# Side-chain replacements in a minibinder against a HepT-like protein

The target was a HepT-like domain-containing protein from an Armatimonadota bacterium.

Target sequence: MSDRLAAQVRLAFEQLEQLLGTYRPLIERCRSAGPDAVELAALAAMLHSFYNGVENLLKRVAVENNEELPQGDTWHRQLLEQMASITKARSRVIDSELRDRLHLYLAFRHVFRHSYTFDLRWDKMQELALHCDETLASLQQSLERFLADTDPG

Starting binder: QDHFSYSFLFAIQVLEFVQRVKRRSNTKARGRRLLRKLHKFLAAVDSGKGNLPELRRRFIRAFERDD

Folding the sequences together gives this model.
Amino acid sequence: MSDRLAAQVRLAFEQLEQLLGTYRPLIERCRSAGPDAVELAALAAMLHSFYNGVENLLKRVAVENNEELPQGDTWHRQLLEQMASITKARSRVIDSELRDRLHLYLAFRHVFRHSYTFDLRWDKMQELALHCDETLASLQQSLERFLADTDPG
Amino acid sequence: QDHFSYSFLFAIQVLEFVQRVKRRSNTKARGRRLLRKLHKFLAAVDSGKGNLPELRRRFIRAFERDD
């Protein structure tokens, strides 16, 4: 569990950091002036990819911990609840504050995936885009703590 | 994992395309067109169905044209 999971966590953060680093100049420029329609579509792709990477990482944690993945229509939300839960076998992977923040990214991805006629709105996406780095840092700290707790040395 | 890798690389390529788009050719209509193609591609990525390299090539070609 330990060496394989730790390596997968490092790779995931390298990829997520590269995604956010590449987008950071656009995000900073949009802080004051907002994106145009082409830029807004790119930011939607970034937010979708960001949460895909986070979710994939959390699924890997569950699998490497020999936990069953949730199933059914609400499995995406159930995975976040599972990762925020204590069990006899392990500590929380994420705390309730980070879970709640990640729910906001999940909600955006859900709307994006299931709306064929929607217009993207920057006022709905701005908070998510501006706080990706903070969210990733919180996730990194959570995983480092979790891995340290599960490797009593 | 494969799905994140495709989504990640795709998001990077979309940004590179957006940076090459001339400012005066950047319209609401072009944005909606990009968004529809993006949505279709990412839905295919998320489903795990279809030929992702071919879909990616079609997307890039459609937005490299100066129309």

All structures and binding effects described here were computed, not measured.

Round 1. The binder replacements L15S and R30W ranked worse than the starting design, which remained the parent. In helix 1, L15 had packed against target T22, Y23 and L26, whereas serine reached only Y23. Position 30 grazed the target either way, so lost hydrophobic packing was the likelier cause.

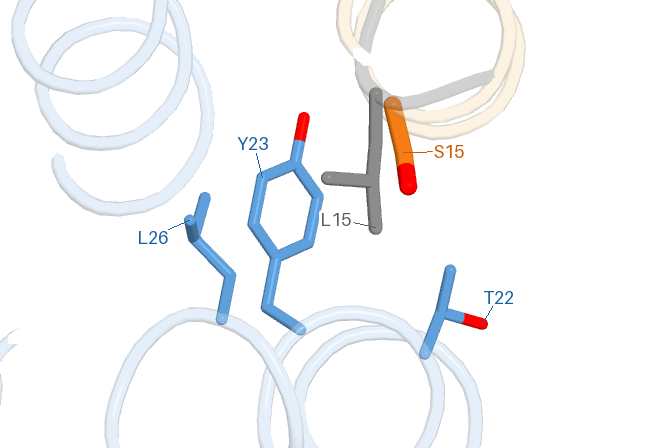
L15S beside target T22, Y23 and L26, with the old side chain gray, the new one orange and target residues blue. Only one of the repeated predictions is pictured each time, with dashes for its possible hydrogen bonds; the text counts only contacts that most of the models share.

Round 2. L38I and A43D, in helix 2, were predicted to stabilize the complex and were carried forward. Isoleucine kept the leucine's contacts with target A41 and A45. Aspartate formed a salt bridge with target R113 where alanine had made no lasting contact, a plausible source of the gain.

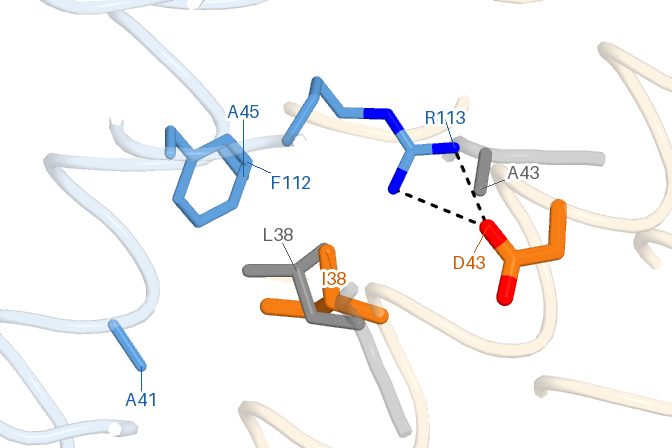
L38I and A43D with target A41, A45, F112 and R113.

Round 3. A11I with R23E was predicted to be neutral, and the parent was kept. Isoleucine extended the packing at position 11 to target L19, Y23, M46 and S49, but the charge reversal in the loop removed salt bridges to target D36 and E39. These effects may have cancelled.

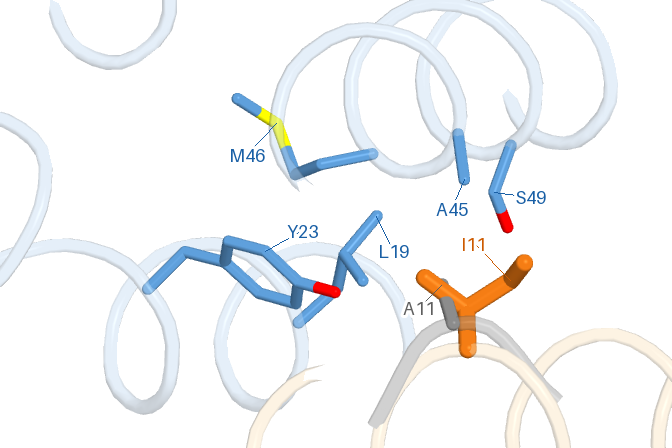
A11I with target L19, Y23, A45, M46 and S49.

Round 4. K28R and L35E were computed to be highly unfavorable and were dropped. The variant could not be placed confidently on the target. K28 had been peripheral, but L35 had rested against target F112, F118 and L120, a hydrophobic patch probably ill suited to a carboxylate.

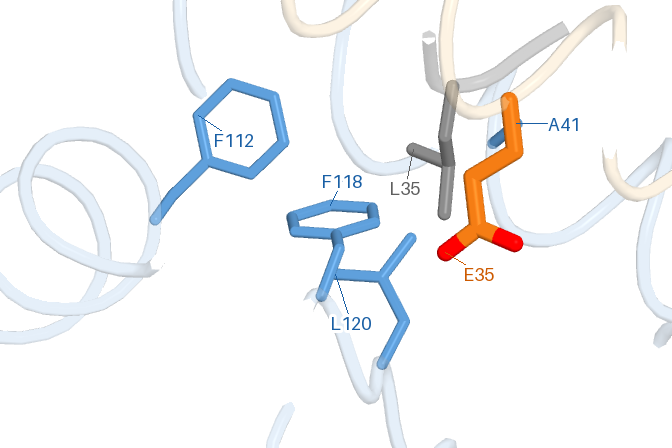
L35E with target A41, F112, F118 and L120.

Round 5. V14F with K28W ranked worse and was discarded. Phenylalanine added target A41 to the valine's contact with A42, and tryptophan reached target A37 and L40. However, binder I12, L15 and V18 each lost packing, suggesting that the added bulk disturbed the fit of helix 1.

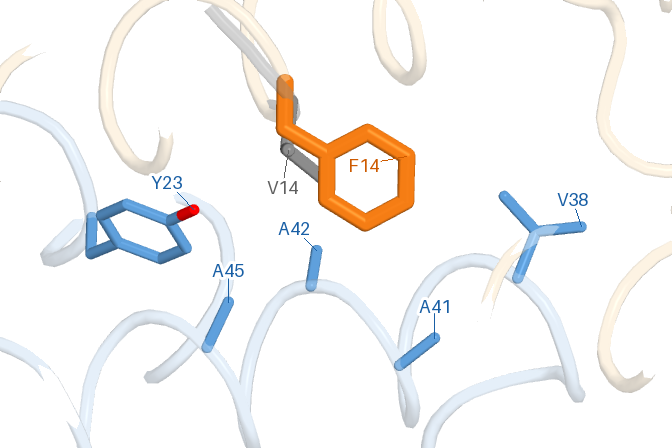
V14F near target A41 and A42.

Round 6. Together, T27I, R30F, D43T and D46Y were predicted to destabilize the complex severely, so the parent stood. No reliable binding geometry emerged. Both aspartates had paired with target R113, and removing their charges may have mattered, although the loop and helix 2 changed at once.

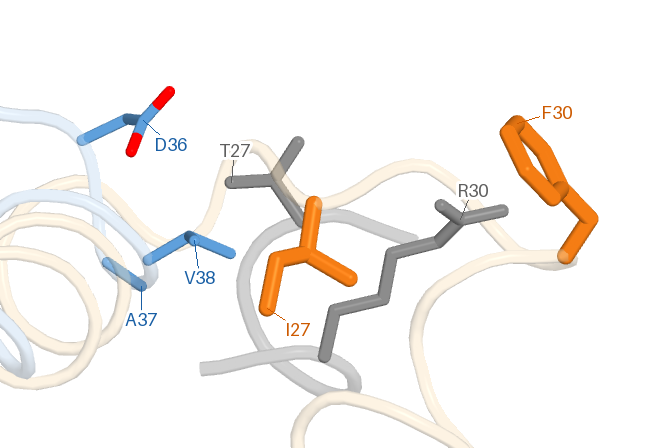
T27I and R30F, overlaid on the parent's pose, near target D36, A37 and V38.

Round 7. S7E and G31A were predicted to be beneficial and gave the next parent. Serine had hydrogen-bonded to target S49, while the longer glutamate also reached the polar side chains of target H48 and N52. In helix 2, alanine packed against target A37 and V38, which glycine had only skimmed. Alanine also favors helices, so either replacement could have helped.

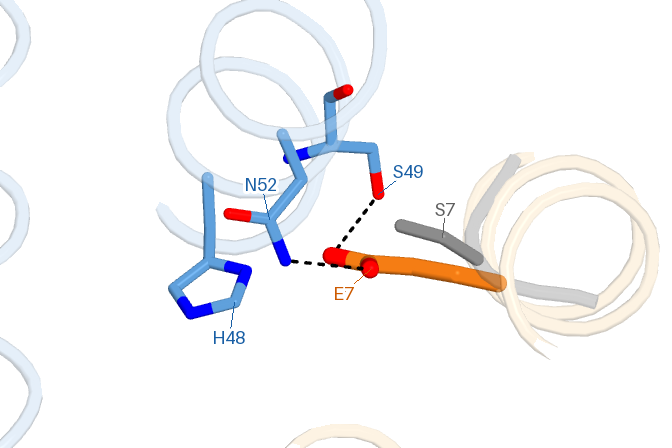
S7E with target H48, S49 and N52.

Round 8. N26I with L35V was computed to be unfavorable and was not retained. Neither residue at loop position 26 engaged the target steadily. The shorter valine kept target A41 and F118 and gained V38 but lost F112 and L120, apparently leaving the hydrophobic patch underfilled.

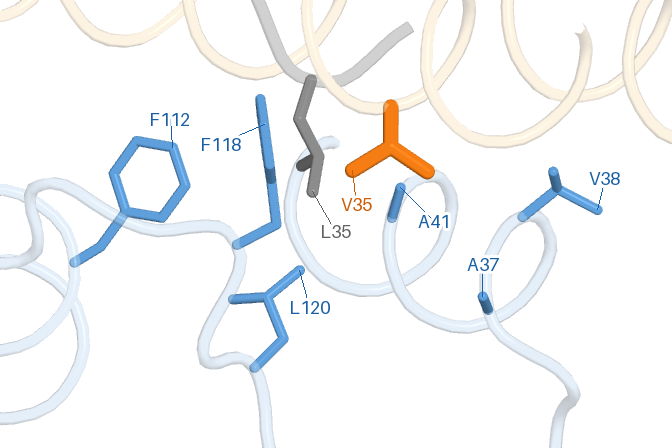
L35V with target V38, A41, F112, F118 and L120.

Round 9. I12L and D46E ranked level with the parent, which stayed in place. Leucine kept target T22 and traded Q18 for L19, while glutamate preserved the salt bridges to target R109 and R113. Both positions seemed to tolerate a chemically similar side chain.

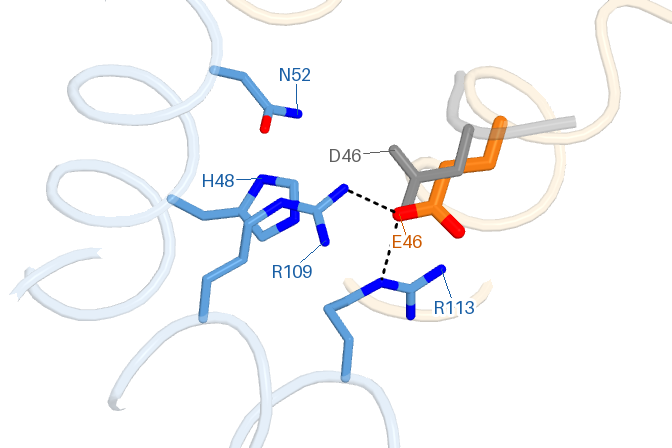
D46E with target R109 and R113.

Round 10. The combination of F8L, A11N, F17A and V21I ranked better and became the parent. Leucine kept target Q15 and L19, gaining Q18 but losing L16 and S49. Asparagine hydrogen-bonded to target Y23 and S49, and I21 newly touched target V38. Position 17 remained outside the interface. The gain could not be assigned to any single replacement.

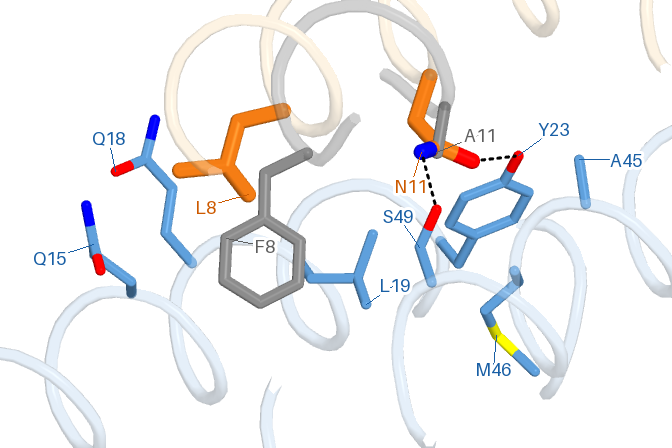
F8L and A11N with target Q15, Q18, L19, Y23 and S49.

Round 11. F4L and L35V were predicted to be deleterious and were set aside. The F4 ring had lain against target Q15, S49 and G53, whereas leucine merely brushed Q15. Valine again fell short of target F112 and L120. Both losses were consistent with a need for large nonpolar side chains at these sites.

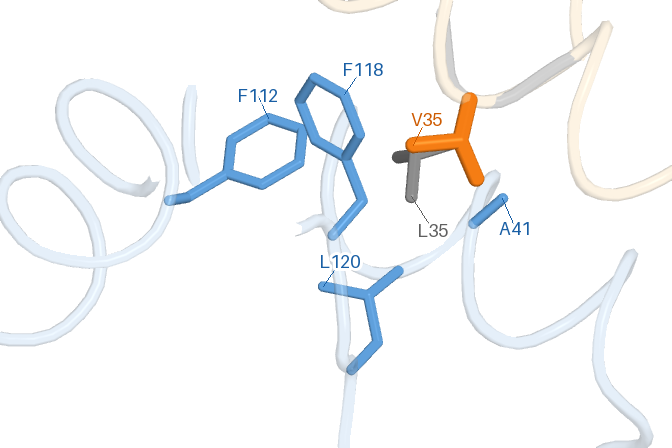
L35V with target A41, F112, F118 and L120.

Round 12. N11A with N26I was computed to be favorable and was adopted. Restoring alanine gave up the asparagine's side-chain contacts but left a backbone hydrogen bond to target Y23. I26 now packed against target D36 and V38, and binder E7 regained a hydrogen bond to target H48. The presence of N26I in this improvement pointed further toward L35V as the liability in round 8.

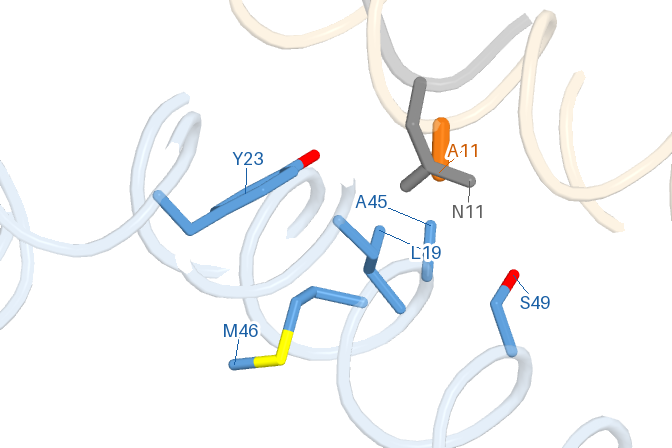
N11A with target L19, Y23 and S49.

Round 13. T27V and A29R ranked far worse and were rejected. The variant had no dependable modelled position on the target. T27 had scarcely reached target A37, and A29 had no steady partner, so the contacts did not explain the result.

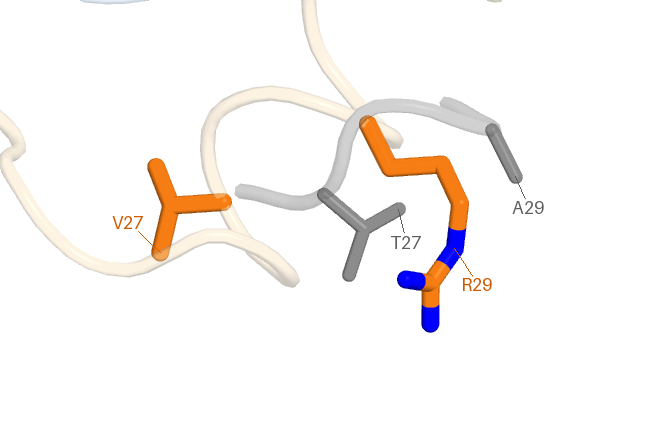
T27V and A29R overlaid on the parent's pose, with no target residue near enough to be drawn.

Round 14. L42K with F63K was predicted to be strongly deleterious, leaving the parent unchanged. Again the binder could not be positioned with confidence. L42 had packed against target H48 and R113, and F63, in helix 3, against target V38. Lysines probably suited neither site, particularly beside the positive R113.

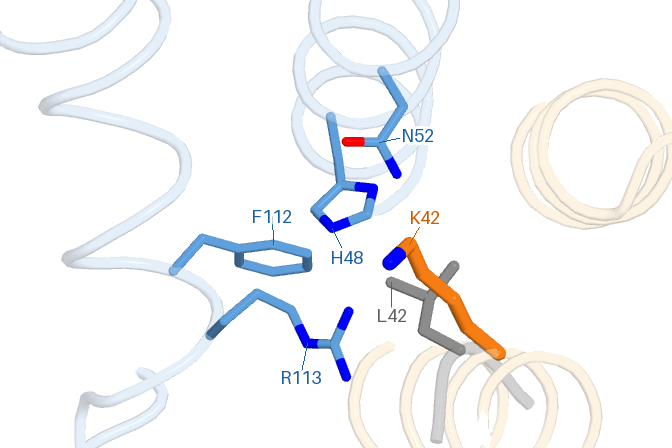
L42K, overlaid on the parent's pose, with target H48, N52, F112 and R113.

Round 15. E7K and I38V were computed to be very unfavorable and were abandoned. Lysine lost the glutamate's side-chain hydrogen bonds to target H48, S49 and N52, plausibly because it cannot accept them. Valine kept target A45 but no longer reached A41 or F112, so polar and nonpolar contacts suffered together.

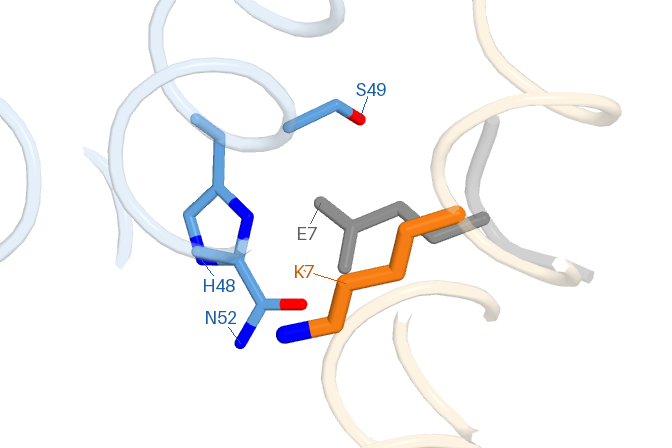
E7K with target H48, S49 and N52.

Round 16. L15M, R32K, L34Y and L42K were predicted to destabilize the complex greatly and were not kept. Methionine added target L26 to its contacts, and K32 formed a salt bridge with target D119. However, tyrosine lost target A41, and K42 left R113 and only grazed H48 and N52. The recurrence of L42K in a steep decline made it the leading suspect.

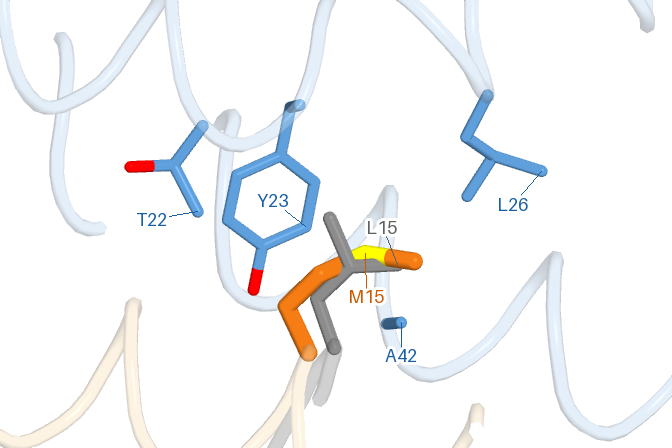
L15M with target T22, Y23 and L26.

Round 17. L42F with F63L ranked worse, and the parent was retained. The new ring packed against target A45, H48 and F112 instead of H48 and R113, while L63 lost target V38. Binder E7 also lost its bond to target H48, perhaps because the ring crowded that site.

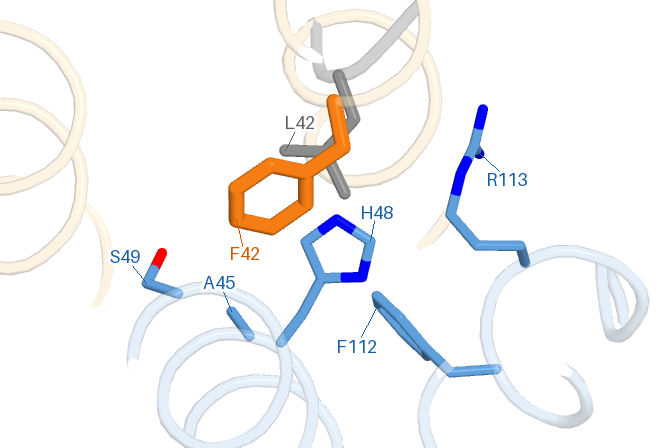
L42F with target A45, H48, F112 and R113.

Round 18. L35D and F63Y were predicted to be deleterious and were discarded. Aspartate hydrogen-bonded to target T117 but gave up the leucine's packing on A41, F112, F118 and L120. Tyrosine lost target V38. The new polar contacts apparently did not make up for the lost hydrophobic ones.

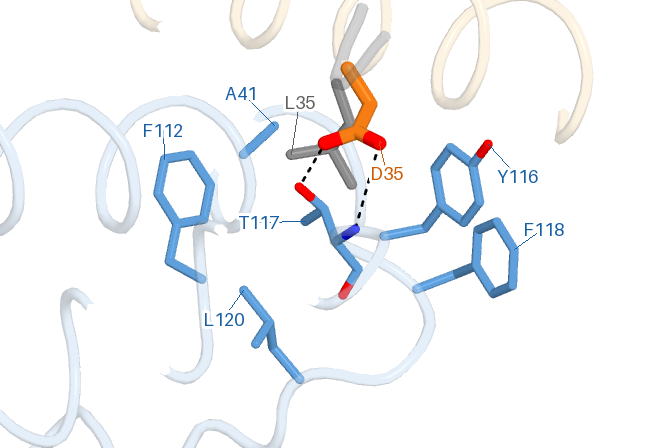
L35D with target A41, F112, T117, F118 and L120.

The best design overall came from round 12. It carried S7E, F8L, F17A, V21I, N26I, G31A, L38I and A43D, and ranked far better than the start, with a confidently predicted interface.

Final binder: QDHFSYELLFAIQVLEAVQRIKRRSITKARARRLLRKIHKFLDAVDSGKGNLPELRRRFIRAFERDD

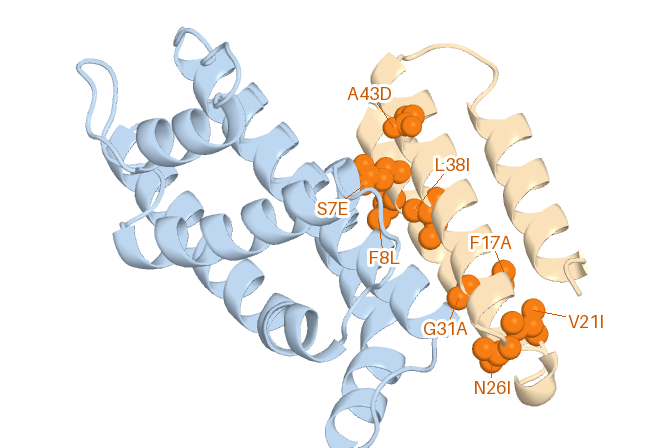
The final complex, with the target pale blue, the binder pale orange and side chains that differ from the start as orange spheres.

For this target, the predictions favored hydrophobic packing from binder helices 1 and 2, supported by well-placed acids, although no replacement was tested alone. In helix 1, they favored an aromatic F4 against target Q15 and G53, aliphatic residues at 8, 12 and 15 along target L19, T22 and Y23, and glutamate at 7 facing target H48, S49 and N52. In helix 2, they favored leucine at 35 against target F112, F118 and L120, isoleucine at 38 over target A41 and A45, leucine at 42, and acids at 43 and 46 beside target R113. Binder I26, A31 and F63 supplied nonpolar contacts around target V38. The changes to avoid, on these predictions, were shorter or acidic residues at 35, lysine at 7 or 42, smaller side chains at 4 or 15, aromatic bulk at 14 or 42, and loss of F63.